# Nanobody variants against Giardia SRP19

Target, the signal recognition particle 19 kDa protein of Giardia intestinalis: MGKACIIYPRYMDSEASLKDGRRLGLEHSVPRPSLAEIEAAVRKVYPSAQVLADRDKRYPKGAVEAHDLGYLKIDKETIKAAGGKLELLKSLQKHIVEARQEVIDTLKQPEAAKVT

Starting nanobody (VHH): AVQLQASGGGFVQPGGSLRLSCAASGFTFGDFADGWFRQAPGKEREFVSAIRRWGGVTYYADSVKGRFTISRDNSKNTVYLQMNSLRAEDTATYYCARDYAFYPDKIGSEEYVVVWGQGTQVTVSS

A model of the two together, with the target as the first chain:
């Protein structure tokens, strides 16, 4: 991956204050997004994106929560095509919400039908 | 798959104390809230208390505030409910539950509970 932009999960975390690093309005955020959730959403919405996750790095400010560990690197061509870093993140919100609902629906279903 | 094992129930007199434990097995990536619901005979199951894995944010039903304290030991994947000043109306089967905390303002609703433990009986009687 050549030129890249760094995305931290806290940028779209509705439980983080703007002072603590949130960069999007609450309507474009989700509570405590994980790096895995954001990575999956990027790959779904931008299938040609070059994405590299670093799960051992911390957001530079504030206390460390497990969901704050790591960041994504995304190629600058994808960022430009999305209209910028913040616009890319805005495009992810509904997909993360949908994915979360699918997890809930899947786990609450009766034991998956036996496959014999 | 995540499994929850509740323990610590028993018989106690009014004004007494009990400590419930909920041990989790299996792996969950990300945040969640673990907690307790209870069901008395002939009644709907009701929320008691919950605690988030990350940040330790706690939730209590109004009926137990000030008497019950929830805590979490992340190294043991265990949640504790310290129940003090017990009353006859606290008599119920207590169920440990996990909510993935995708909707934090809905914590306390059964709608988003994804894992249930087996119940442990608490009986408060003279």

The site combined a helical stretch of the target, R100 to K108, with loop residues E15 and P31 to S34, and also took in A36 and H67. The nanobody's CDR3 lay mainly along the helix, while CDR1 and CDR2 gathered around target R32. Numbering is sequential along each chain and follows no antibody scheme.

All structures and outcomes here were predicted by a model, and none was tested experimentally. Each candidate was made from the baseline, the best design so far, and compared with it.

## CDR2 and the target loops

The first candidate carried V57T, at a CDR2 valine that only grazed target R32. Predicted affinity fell, and the model could not place the nanobody reliably. So marginal a contact did not explain the loss.

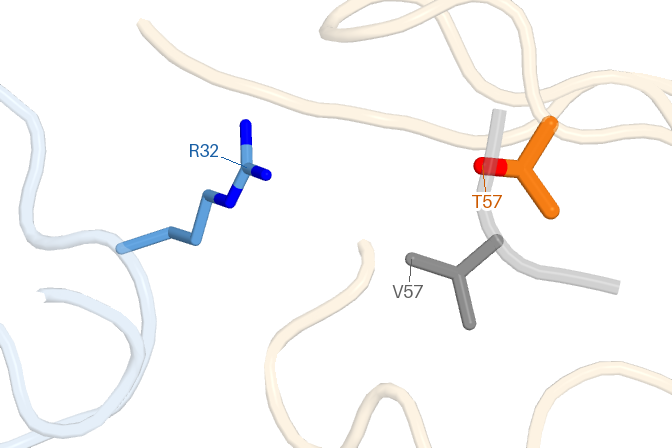
V57T beside target R32, with the old side chain in gray, the new one in orange and the target in blue. Only one of the repeated predictions is pictured each time, with dashes for its possible hydrogen bonds; the discussion ignores those that don't recur across predictions.

R52S replaced a CDR2 arginine that formed a salt bridge with target E15 and lay against target R32 despite their shared positive charge. This candidate came out far behind in the prediction, with no dependable binding mode. Serine was probably too short to keep the packing, and it offered E15 no charge.

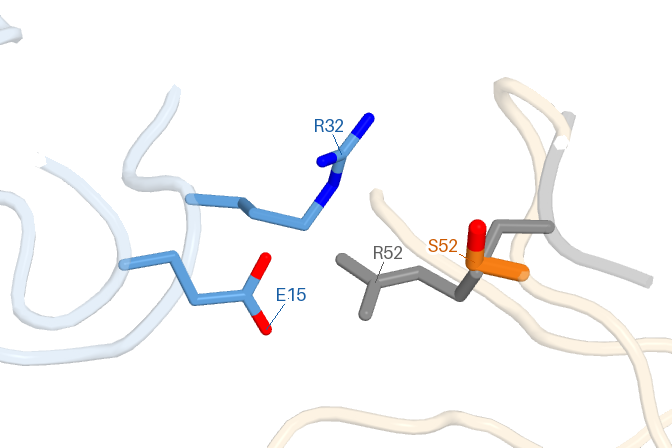
R52S with target E15 and R32.

R52W changed the same partner of E15 and R32, while Y103F removed the hydroxyl from a CDR3 tyrosine that hydrogen-bonded to target Q101 and rested on I104. By the model, the pair was much less likely to bind. No convincing complex emerged. Losing the arginine's charge was a plausible cause, though neither swap was tried alone.

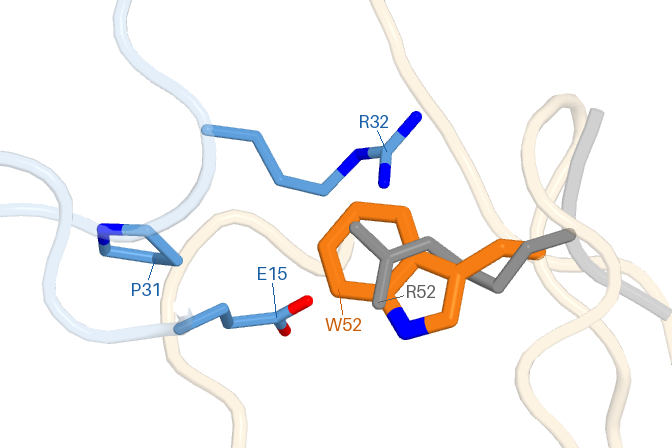
R52W among target E15, P31 and R32.

## CDR3 against the helix

Binder F102 laid its ring against target R100, V103 and I104, and F102G removed that side chain altogether. Predicted affinity fell sharply, leaving the nanobody's position uncertain. Glycine presumably gave up the nonpolar contact and made the loop more flexible.

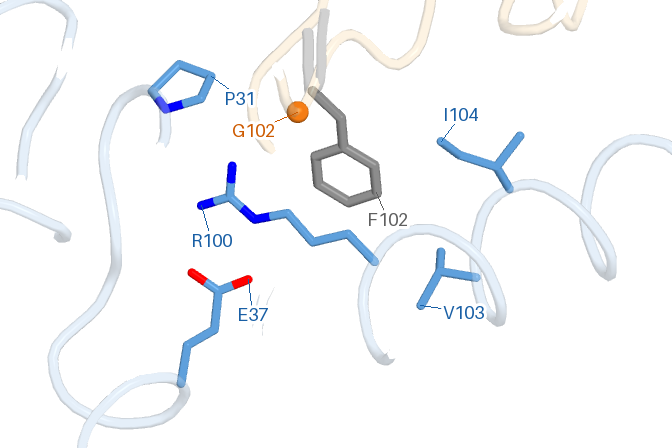
F102G facing target R100, V103 and I104.

F102N put a small amide in place of the ring on those same helix residues. The swap was computed to be strongly unfavorable and gave no trustworthy structure. A short, polar side chain was likely a poor cover for valine and isoleucine.

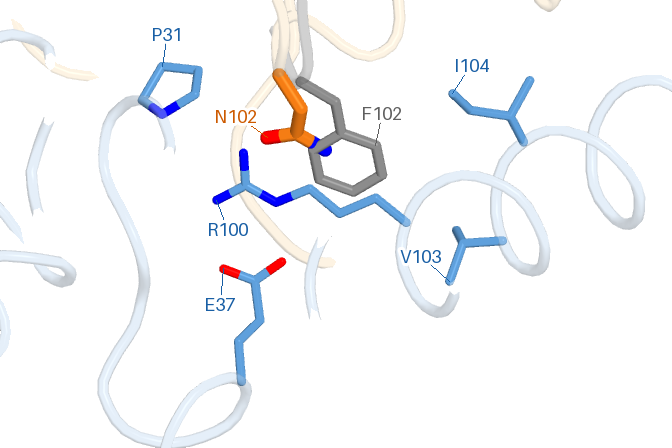
F102N near target E37, R100, V103 and I104.

The next candidate combined G55A, at a CDR2 glycine that brushed target R32 and E65, with F102W, which enlarged the ring lying on the helix. It finished far behind in the prediction, and the model settled on no clear pose. Either the indole could have crowded the site or alanine could have strained CDR2.

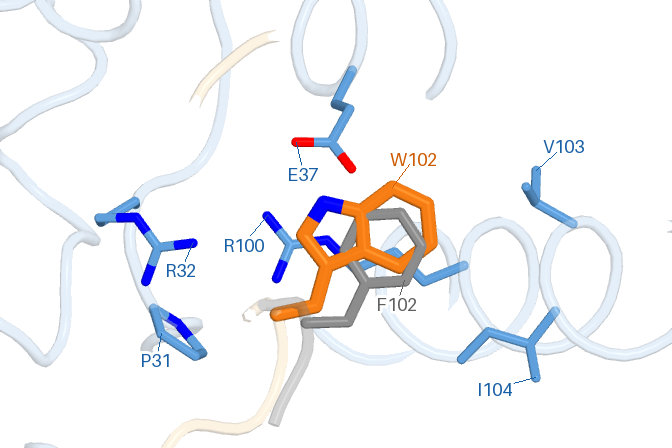
F102W with target P31, R32, R100, V103 and I104.

## Around target R32

D31I replaced the CDR1 aspartate that formed a salt bridge with target R32. It came with E111Q, at a CDR3 residue joined to target K108 by a backbone hydrogen bond. Predicted affinity dropped. Binder I31 still touched R32 and Q111 kept the backbone bond, but the nanobody shifted. Three binder contacts disappeared: F29 against target A36, the backbone hydrogen bond from W54 to target R32, and the hydrogen bond from Y103 to target Q101. The missing salt bridge may have mattered, but its effect was not isolated.

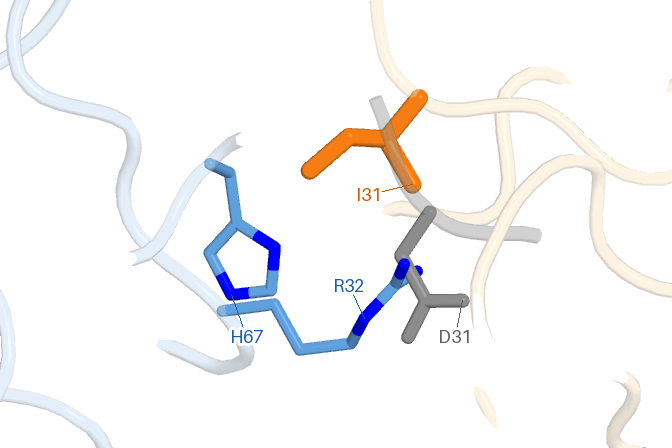
D31I beside target R32 and H67.

R52L and W54M changed CDR2 in two places. The arginine had paired with target E15, and the tryptophan had lain against target A66 and H67 while making its backbone bond to R32. The model rated this candidate far less likely to bind and offered no reliable pose. Giving up both a charge and a broad ring probably left the loop little to hold on with.

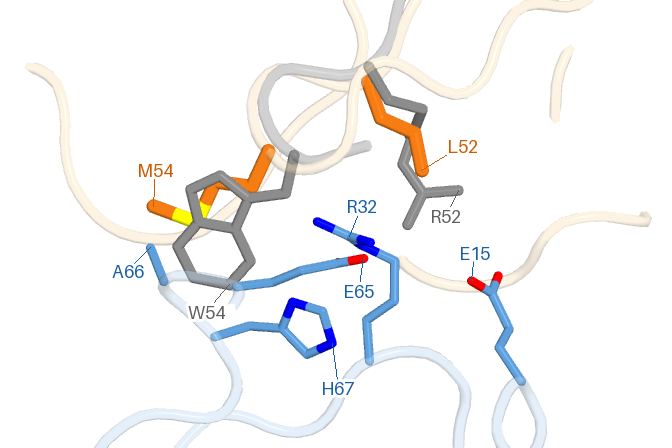
R52L and W54M with target E15, R32, A66 and H67.

W54R alone exchanged the ring on target A66 and H67 for a positively charged side chain. It came out behind in the prediction. The new arginine sat close to target R32 without the tryptophan's contacts. Binder F29 also left A36, and Y103 lost target Q101 and I104. Lost packing and repulsion between the arginines were both likely contributors.

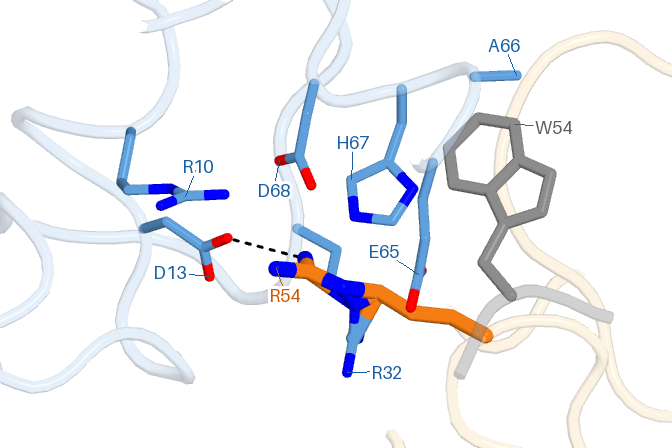
W54R near target R32, E65, A66 and H67.

## Binder position 102 and its neighbors

F102H substituted a smaller, more polar ring for the phenyl group on target R100, V103 and I104. Predicted affinity fell steeply, and the complex was too uncertain to interpret. Being aromatic was apparently not enough for this largely nonpolar patch.

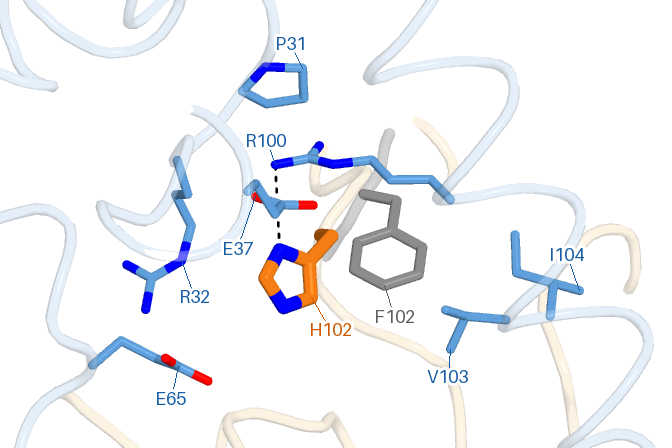
F102H facing target E37, R100, V103 and I104.

R52S was then paired with F102V, shortening both the partner of target E15 and the side chain on the helix. The combination was computed to be highly unfavorable, again without a credible pose. Because R52S had caused a large loss by itself, this said little about valine.

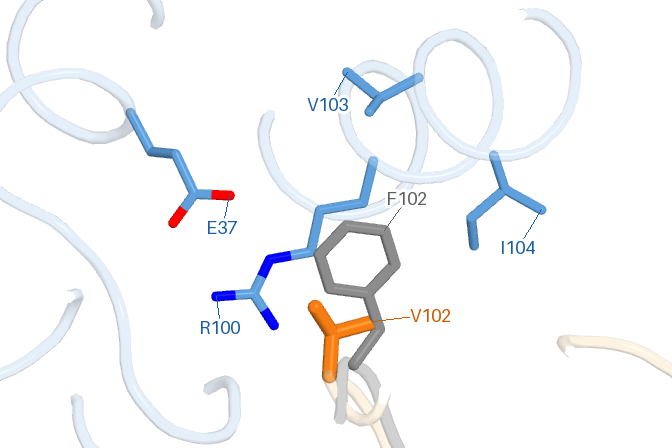
F102V with target E37, R100, V103 and I104.

Y100L and F102L turned two CDR3 rings into leucines. Binder Y100 had covered target V103 and L107, next to the patch under F102. Predicted affinity was about unchanged. In a shifted pose, L100 touched target L107, while L102 lay against target R100 and I104 and made a backbone hydrogen bond with R100. Binder V2 gained a backbone bond to target Q109, binder R45 a salt bridge to target E111, and binder Y103 a contact with target P31. These gains may have offset the loss of the F29 contact and the hydrogen bonds from W54 and Y103.

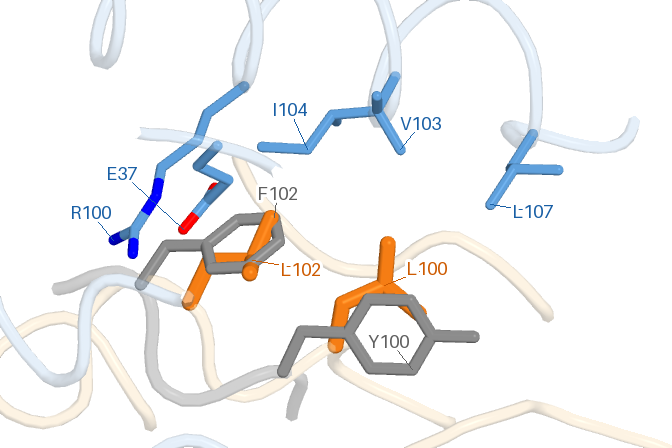
Y100L and F102L along target R100, V103, I104 and L107.

F102Q and Y103M replaced adjacent rings that both touched target I104, the second also bonding to Q101. This candidate came out roughly level in the prediction. The nanobody moved so that Q102 hydrogen-bonded to target R32, through both backbone and side chain, and M103 met target P31. Binder F29 traded target A36 for V103, Y100 reached target I104, and V114 reached K108. The R52 salt bridge and W54 backbone bond were lost. A polar residue at binder position 102 thus seemed tolerable when it found another partner and other residues covered the helix.

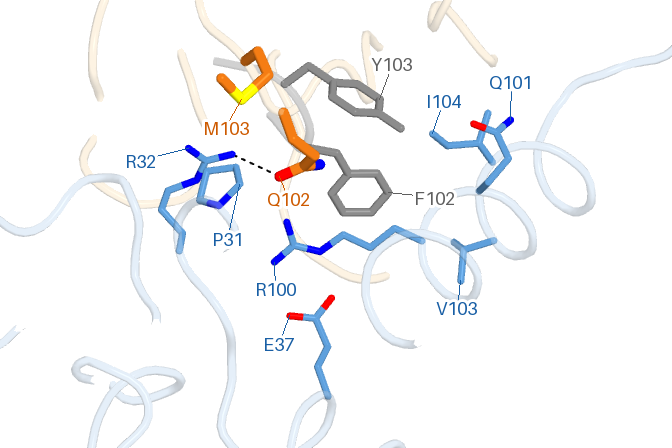
F102Q and Y103M with target P31, R32, Q101 and I104.

## The helix around target L107

The baseline was still the starting design when Y100L was tried alone, replacing the tyrosine on target V103 and L107. Predicted affinity rose, and this candidate became the baseline. L100 settled against target I104 and L107 as the pose shifted. Binder F102 gained a backbone hydrogen bond to target R100 and V114 reached K108, although the F29 contact and the hydrogen bonds from W54 and Y103 were lost. A wholly nonpolar side chain probably suited this surface better than tyrosine did. Since the earlier double leucine had only drawn level, phenylalanine appeared preferable at position 102 alongside L100.

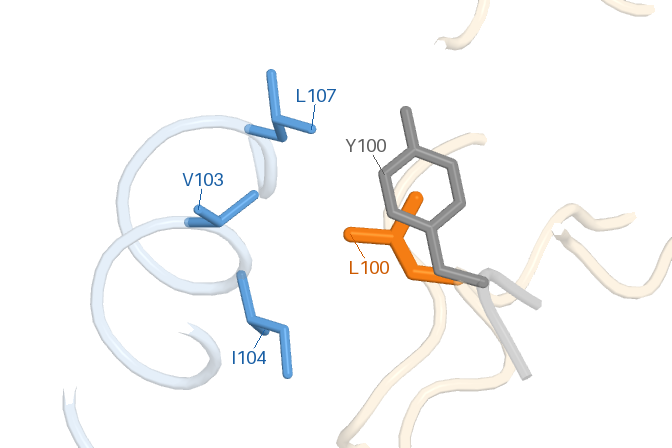
Y100L against target V103, I104 and L107.

On that baseline, L100F and V114L enlarged two binder side chains that shared target I104 and L107, with V114 also touching K108. The pair came out ahead in the prediction and was carried forward. F100 covered target V103 and L107, and L114 kept the valine's partners. With another shift, binder F29 returned to A36, W54 regained its backbone bond to target R32, and D31 packed against that arginine. Binder F102 lost its backbone bond, and Y112 left target I104. Fuller nonpolar coverage of the helix was a plausible reason for the gain, but neither swap could be credited separately.

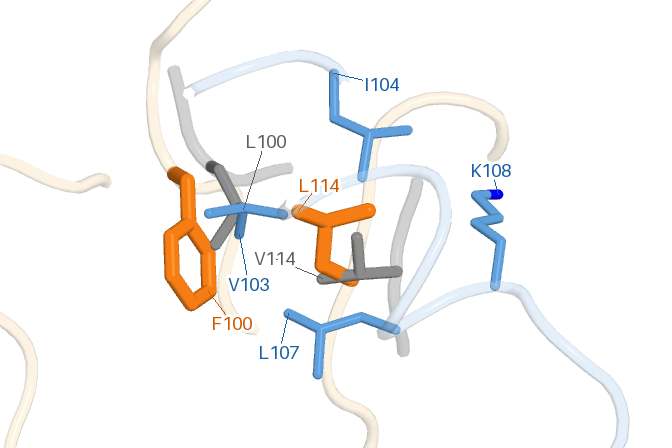
L100F and V114L along target V103, I104, L107 and K108.

## CDR2 near target H67

In this baseline, binder W54 rested on target R32, S34 and H67 and made its backbone bond to R32. W54Q exchanged its indole for an amide. Binding became much less likely, by the model, and no pose could be assigned with confidence. As with arginine earlier, a flexible polar chain probably could not replace the broad ring.

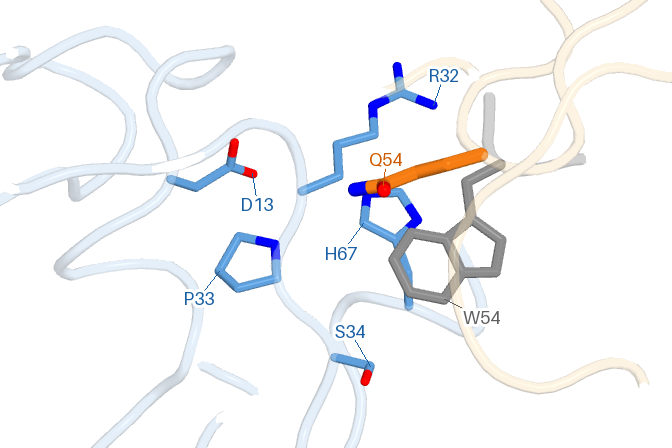
W54Q overlaid on the baseline's pose, with target R32, S34 and H67.

## What the target wants from a binder

The best design overall carried Y100F and V114L relative to the start: AVQLQASGGGFVQPGGSLRLSCAASGFTFGDFADGWFRQAPGKEREFVSAIRRWGGVTYYADSVKGRFTISRDNSKNTVYLQMNSLRAEDTATYYCARDFAFYPDKIGSEEYVLVWGQGTQVTVSS

It came out far ahead of the starting nanobody in the prediction, with moderate confidence in its modelled interface.

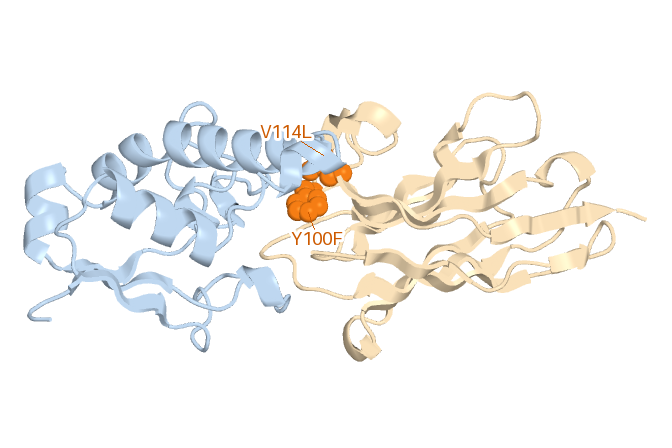
The whole final complex, with the target in pale blue, the binder in pale orange and the side chains that differ from the start as orange spheres.

The predictions favored nonpolar CDR3 side chains over target V103, I104 and L107, best supplied by binder F100, F102 and L114. At the target loops, they favored keeping binder R52 as a positive partner for E15, D31 as a negative partner for R32, and W54 as a broad ring against R32, S34 and H67. Binder F29, P104 and E111 added supporting contacts, while the hydrogen bond from Y103 to target Q101 appeared dispensable.

The swaps to avoid, by the model, were glycine, asparagine or histidine at binder position 102, arginine or glutamine at 54, and threonine at 57. Every candidate that replaced R52 fell far behind in the prediction. Those that replaced F102 at best drew level, and only with a second swap and a shifted pose.